Interviewer: The target is a DUF3293 domain-containing protein: MMTSELLAAYHAAHYQVQDPQGAFTLRTDSPSPELAALLRTRGHNCAAFITACNPHSWPLSEAENASAQQQLAAELAQYGYTTIPAIGLDPAGEWQGEASFLVPGLDLENAKSLGEQYAQNAILWADAETAVPQLVVLAG

The starting minibinder is: MNYEVALGRRARAMGSPARKYNELVEEGASEKAKREVADHFIYVAESYVSVYERYKVWLKENGLL

Here is the predicted structure of the unmutated complex.
Amino acid sequence: MMTSELLAAYHAAHYQVQDPQGAFTLRTDSPSPELAALLRTRGHNCAAFITACNPHSWPLSEAENASAQQQLAAELAQYGYTTIPAIGLDPAGEWQGEASFLVPGLDLENAKSLGEQYAQNAILWADAETAVPQLVVLAG
Amino acid sequence: MNYEVALGRRARAMGSPARKYNELVEEGASEKAKREVADHFIYVAESYVSVYERYKVWLKENGLL
Repeated sequence: MMTSELLAAYHAAHYQVQDPQGAFTLRTDSPSPELAALLRTRGHNCAAFITACNPHSWPLSEAENASAQQQLAAELAQYGYTTIPAIGLDPAGEWQGEASFLVPGLDLENAKSLGEQYAQNAILWADAETAVPQLVVLAG
Repeated sequence: MNYEVALGRRARAMGSPARKYNELVEEGASEKAKREVADHFIYVAESYVSVYERYKVWLKENGLL
């Protein structure tokens, strides 16, 4: 269940995209000119920020999280998506970063379905027109 | 949804808090600490059941039951 404390943590987090052509940081509810430019350049109308790590916010080992991320990446590649390495960060430093992916072109319904598949509490999603990442709470 | 992946992820997520609960009992941890871990276990178990029920529906719809 999503507590108000956990929800606030998701909104406070920095969502860093490690694109080789230029790293940038996303925040919920804040437009990102960098995301807009990336999506325009690559010809996509949306993107999702997702992870397979720490299902339902229960910390797993680094090895378990790495295995889960490899599984998610392989699944995305099978569907024809490219993935850009990313990391969710706690600006207060109260938890270590959480490996993630930015996935250009992944529509909202498929992003929600994948997040639920990997037992996640939430994902971020943005359309290219606004480039405003929205926190999407999953049915978990 | 890939139901095999979804169920597997939830099954793994249940095992960790179950072991942690037993560790906390052996250590004599507070009731609050034990309850927090048990609450995580229950949350994931309920998620597993929910996904399994969806899986059964999907199987029927695809003629696999």

Designer: All structures and binding effects here are computed, not measured.

Interviewer: Binder S16 hydrogen-bonds to target W58 and rests against it, while binder S47 hydrogen-bonds to target H56. Is predicted binding impaired by S16Y+S47D?

Designer: Yes, impaired. The mutant has no reliable modelled position on the target. Tyrosine may crowd the tryptophan, or aspartate may suit the histidine's surroundings poorly, but the effects cannot be separated.

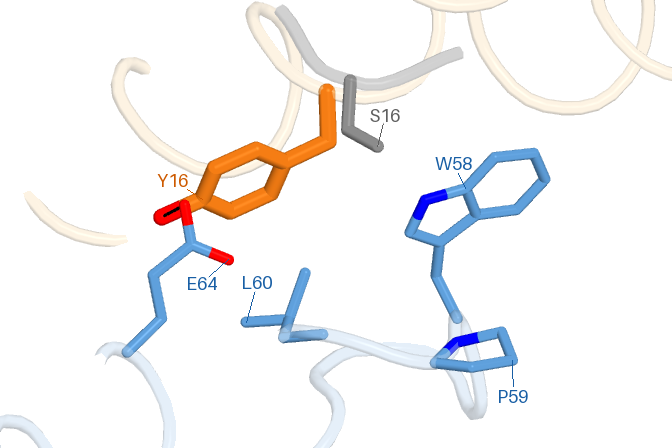
Binder S16Y near target W58, P59, L60 and E64, with the old side chain gray, the new one orange and target residues blue. Each close-up shows one of several predicted models, with close polar atoms joined by dashes; the text goes by what most predictions agree on, which may be fewer bonds.

Interviewer: Binder A6 touches target Q117. Binder Y43 lies against target M1 and H56, hydrogen-bonding to that methionine's backbone. Should A6L+Y43L bind worse than the template, our best design so far?

Designer: Yes, far worse in the prediction, with no dependable placement. Leucine may be too bulky at position 6, and at 43 it lacks tyrosine's ring and hydroxyl. Either could matter.

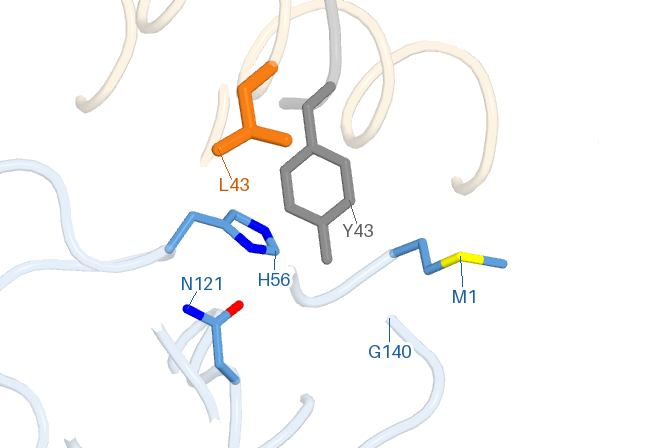
Binder Y43L beside target M1, H56, N121 and G140.

Interviewer: Binder R10 hydrogen-bonds to the backbone of target E116 and Q117 and touches A119. Binder H40 leans on target W58. Would R10L+H40T be a gain or a loss?

Designer: A large predicted loss. The new contacts are uncertain, but leucine's side chain cannot donate hydrogen bonds, and threonine probably covers less of the tryptophan.

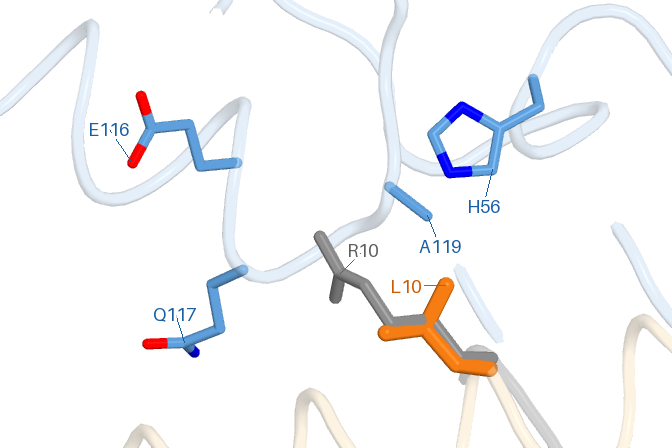
Binder R10L, laid onto the earlier design's pose, near target H56, E116, Q117 and A119.

Interviewer: Binder V5, in the first helix, nestles against target Q71, Q117 and Y118. Is the V5K mutant a stronger binder than the template?

Designer: No, it is predicted to be weaker, and its bound arrangement is unclear. In this template, lysine may give up valine's compact fit without enough in return.

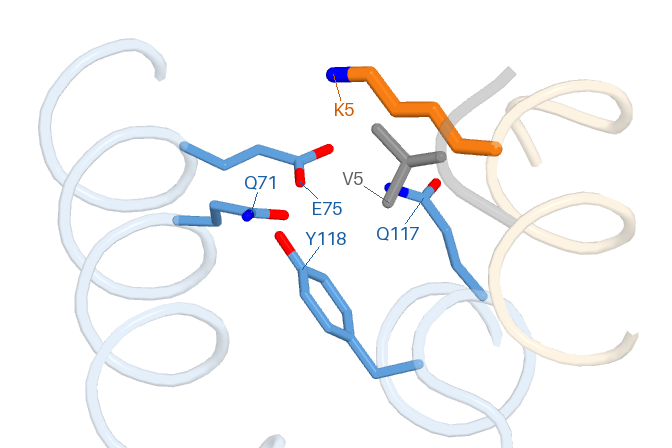
Binder V5K among target Q71, E75, Q117 and Y118.

Interviewer: A6M alone replaces the binder alanine that meets target Q117. Does this mutant still hold on as well?

Designer: No, it is expected to hold on far less well. No trustworthy complex emerges, but together with the earlier leucine mutant, this suggests there is little room at position 6.

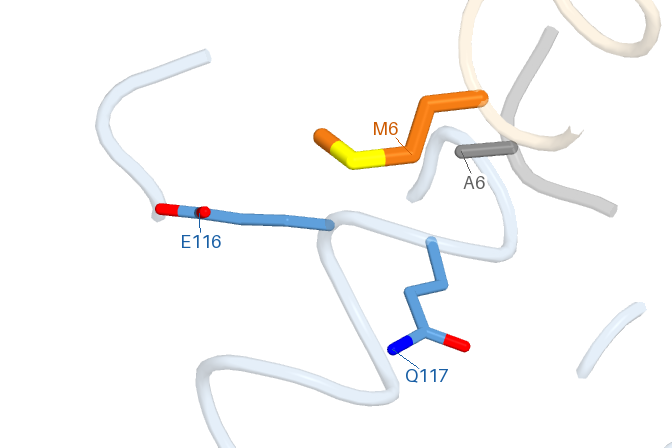
Binder A6M next to target E116 and Q117.

Interviewer: R10Q+Y43N replaces the binder side chains that bond to the target backbone at E116, Q117 and M1. Is binding impaired?

Designer: Yes, computed binding is severely impaired, and the placement is unresolved. Both replacements can form hydrogen bonds but are shorter, so polarity without reach may be insufficient at one or both sites.

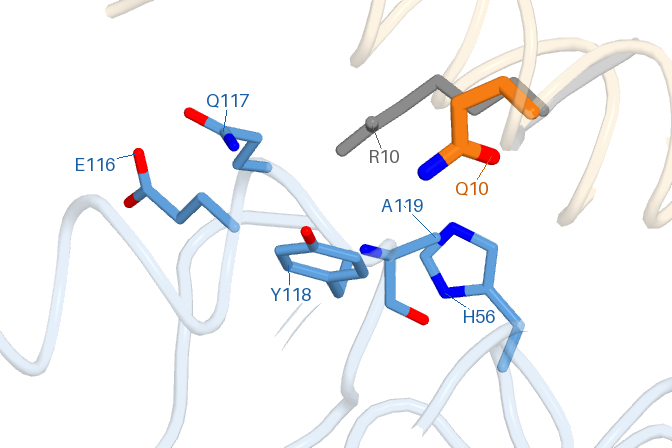
Binder R10Q, overlaid on the earlier design's pose, with target E116, Q117 and A119.

Interviewer: Binder R9 rests on target A68 and Y118, while binder S50, in the second helix, has no steady partner. Should R9N+S50D bind worse than the template?

Designer: No, it should bind better, by prediction, so both changes enter the template. Binder N9 still touches target Y118 and adds a hydrogen bond to the Q117 backbone. Elsewhere, binder S16 loses its packing against target W58, and binder S47 its bond to target H56. The short amide may suit the nearby backbone, though D50 could contribute indirectly.

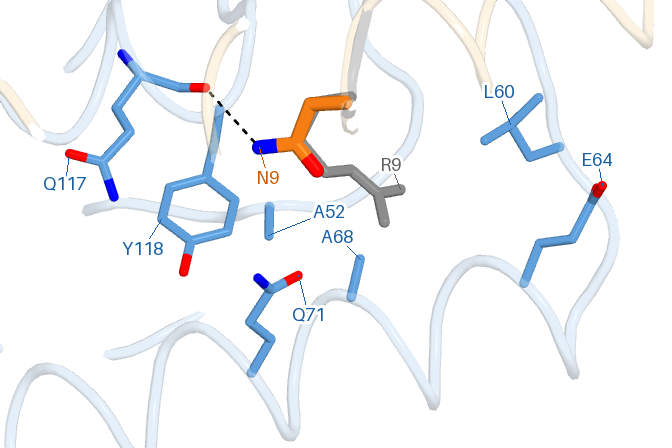
Binder R9N with target A68, Q117 and Y118 among its neighbours.

Interviewer: Binder R12 pairs with target E64 in the starting design but has no steady contact in this template. Would R12I be a gain or a loss?

Designer: A predicted gain, and it carries forward. Binder I12 settles against target E64, perhaps suiting the carbon portion of that side chain. Binder V5 also regains contact with target Q71, while binder N9 loses its bond to the target backbone.

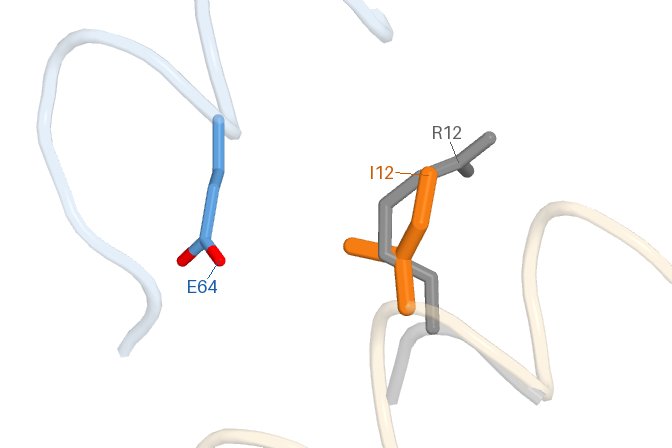
Binder R12I beside target E64.

Interviewer: Binder R10 still bonds to the backbone of target E116 and Q117, and binder S16 now bonds to target W58 and the P59 backbone. Is R10V+S16W a stronger binder than the template?

Designer: No, far weaker as computed, with no convincing fit. Valine cannot reproduce arginine's hydrogen bonds, and tryptophan may overfill serine's space.

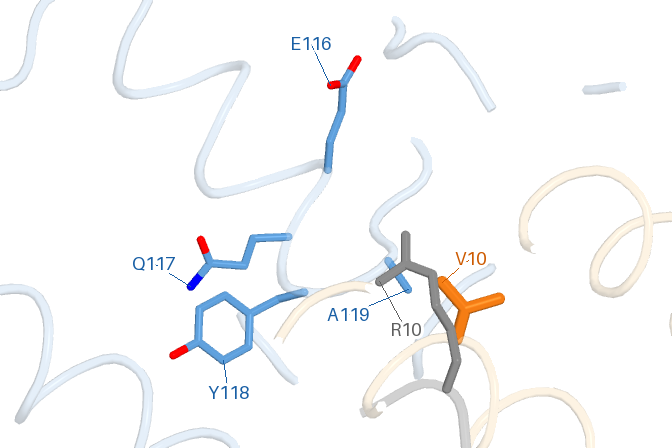
Binder R10V facing target E116, Q117, Y118 and A119.

Interviewer: V5T+R10K alters the binder valine against target Q71, Q117 and Y118, along with that same backbone-binding arginine. Does the mutant hold on as well as before?

Designer: No, it is predicted to hold on less well. Binder T5 keeps only target Q117. Binder K10 still touches target A119 but bonds to H56 in place of the backbone. Binder N9 recovers its bond to target Q117, while binder I12 leaves target E64. Reduced packing, the redirected side chain, or both could explain the loss.

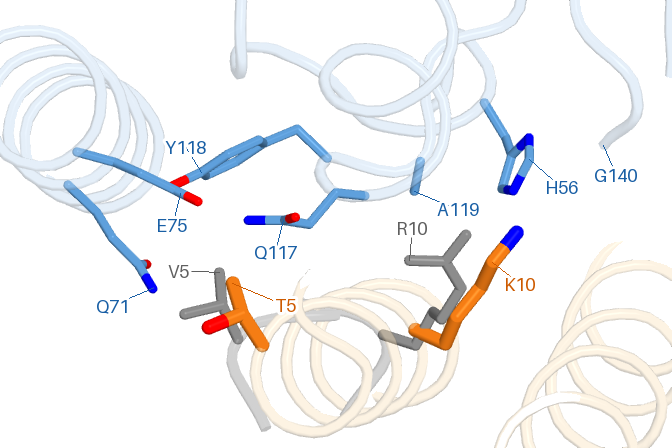
Binder V5T+R10K with target H56, Q71, Q117, Y118 and A119.

Interviewer: Binder N2, in the opening loop, bonds through its backbone to target Q117, and binder R19 now forms a salt bridge with target E64. Is binding impaired by N2T+R19Y?

Designer: Yes, greatly impaired in the prediction. Binder T2 keeps the backbone bond, but Y19 finds no lasting partner. Although binder N9 regains its hydrogen bond, binder V5, I12 and S16 lose contacts with target Q71, E64 and P59, respectively. The missing salt bridge is a plausible cause, but it is not isolated.

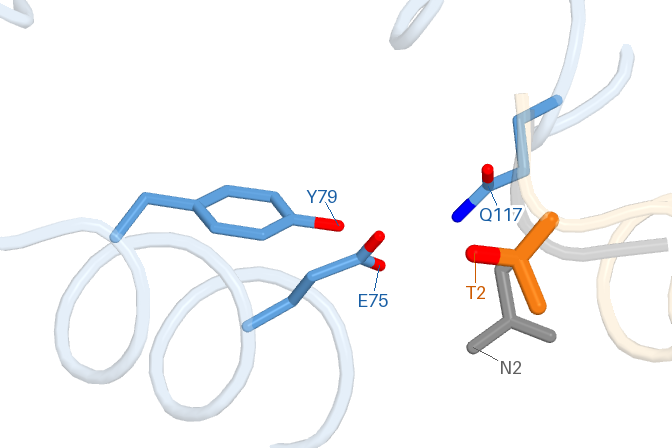
Binder N2T near target E75, Y79 and Q117.

Interviewer: The binder's own M1 lies against target E116 and Q117, and its H40 against target W58. Should M1N+H40F bind worse than the template?

Designer: Yes, it is expected to bind far worse. The modelled complex is too uncertain for its contacts to explain why.

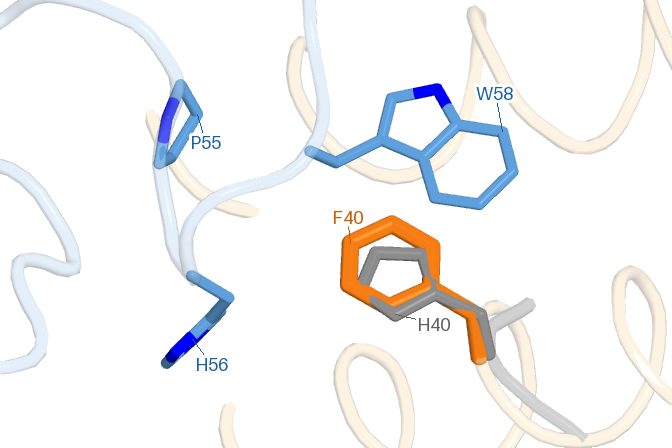
Binder H40F beside target P55, H56 and W58.

Interviewer: R19K+H40M changes the binder's salt bridge partner for target E64 and its histidine on target W58. Would that be a gain or a loss?

Designer: A computed loss. Binder M40 still meets the tryptophan, but K19 makes no steady contact despite keeping the charge. Arginine's longer reach may matter, as may histidine's polar ring.

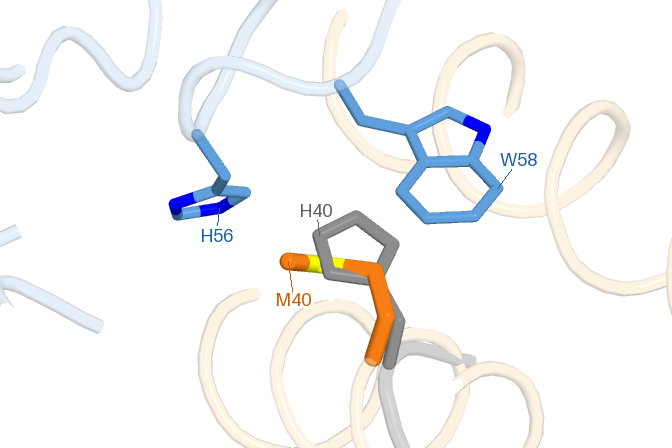
Binder H40M with target H56 and W58.

Interviewer: Binder V5 touches target Q71, Q117 and Y118, and binder P17, within the first helix, touches target W58. Is V5K+P17I a stronger binder than the template?

Designer: Yes, stronger by prediction, and it becomes the template. Binder K5 forms a salt bridge with target E75 and still touches Q117, while binder I17 stays on target W58. Binder N9 and H40 gain bonds to the target backbone at Q117 and H56, and binder Y43 gains one to target N121. In exchange, binder R10 and S16 lose their bonds to target Q117 and P59, and binder I12 leaves target E64.

Replacing proline may make the helix more regular and help lysine find its partner. But V5K alone is a predicted loss in the starting design, so the difference could come from P17I, the intervening changes, or both.

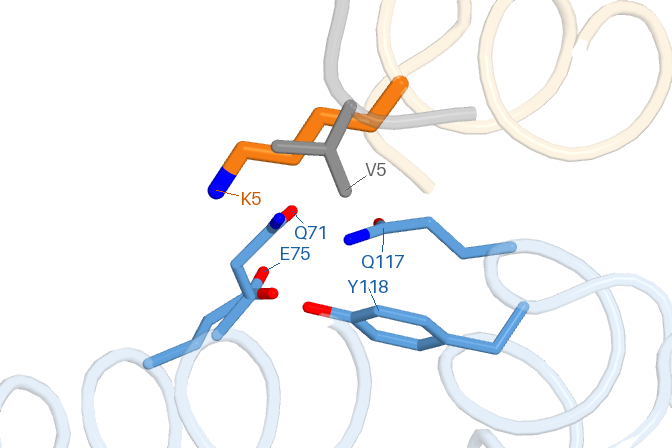
Binder V5K shown with target Q71, E75, Q117 and Y118.

Interviewer: Binder R10 now bonds to the target's E116 backbone and touches A119, while binder D39 only grazes target M1. Does R10L+D39P hold on as well as before?

Designer: No, its modelled grip is weaker. Binder L10 keeps target A119 without the hydrogen bond, and binder P39 has no stable contact. Binder V37 leaves target W58, and binder H40 loses its bond to target H56. Proline may distort the second helix, adding to any cost of removing arginine.

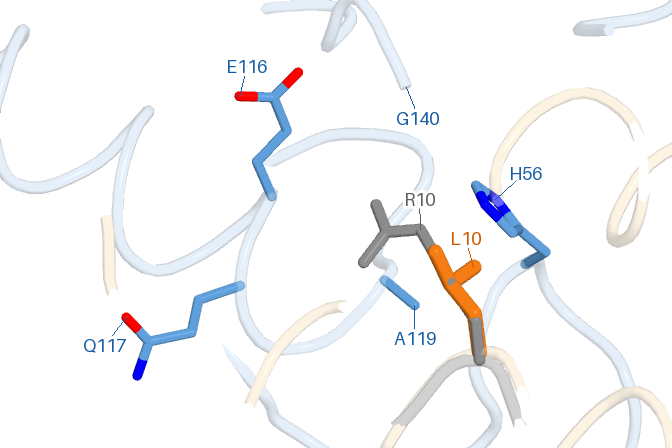
Binder R10L near target H56, E116, Q117 and A119.

Interviewer: Binder N9 bonds to the target's Q117 backbone and touches Y118, and binder R54 forms a salt bridge with target E116. Is binding impaired by N9M+R54H?

Designer: No, predicted binding is about the same, so the template stays. Binder M9 spreads across target P55, A68 and Y118, while binder H54 has no steady partner. Binder R10 regains its bond to target Q117 and binder I12 meets target L60, but binder M1 and Y43 lose bonds to target S113 and N121. Added nonpolar contact may offset the lost polar interactions.

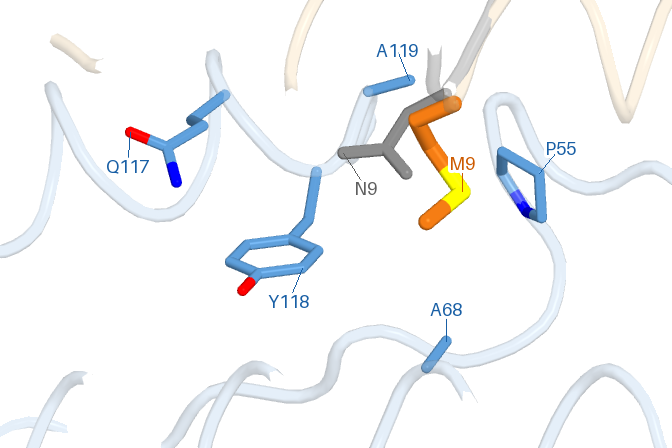
Binder N9M among target P55, A68, Q117 and Y118.

Interviewer: Which design is best overall?

Designer: The one carrying V5K+R9N+R12I+P17I+S50D, predicted to bind far better than the start, with a confidently modelled interface: MNYEKALGNRAIAMGSIARKYNELVEEGASEKAKREVADHFIYVAESYVDVYERYKVWLKENGLL

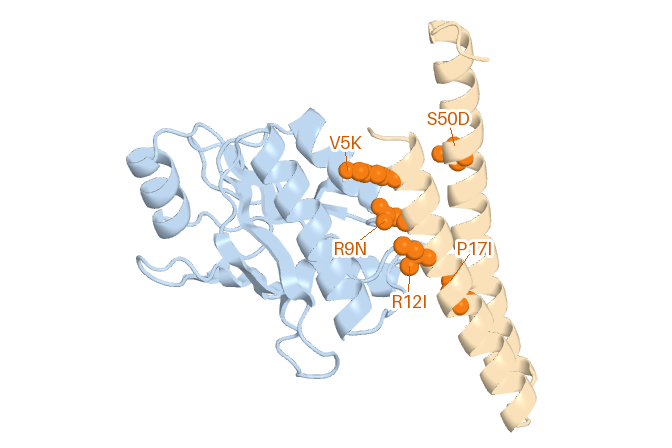
The final complex, with the target pale blue, the binder pale orange and side chains that differ from the start as orange spheres.

Interviewer: What does this target want from a binder?

Designer: Along target E116 to A119, the predictions favor a small residue at binder position 6 and arginine at 10, which reaches the target backbone. Every mutant lacking that arginine fares worse, though each carries a second change. Binder position 9 appears to accept either a hydrogen-bonding asparagine or a nonpolar methionine.

Around target H56 and W58, they favor a binder with small polar serines at 16 and 47, isoleucine at 17, histidine at 40 and tyrosine at 43. Binder K5, R19 and R54 supply positive charges for target E75, E64 and E116, although lysine's value depends on its setting and R54 may be replaceable.

Much of this rests on paired changes, but the predictions argue against bulk at binder positions 6 and 16, shorter side chains at 10 and 43, giving up arginine at 19, and proline within the contacting helices.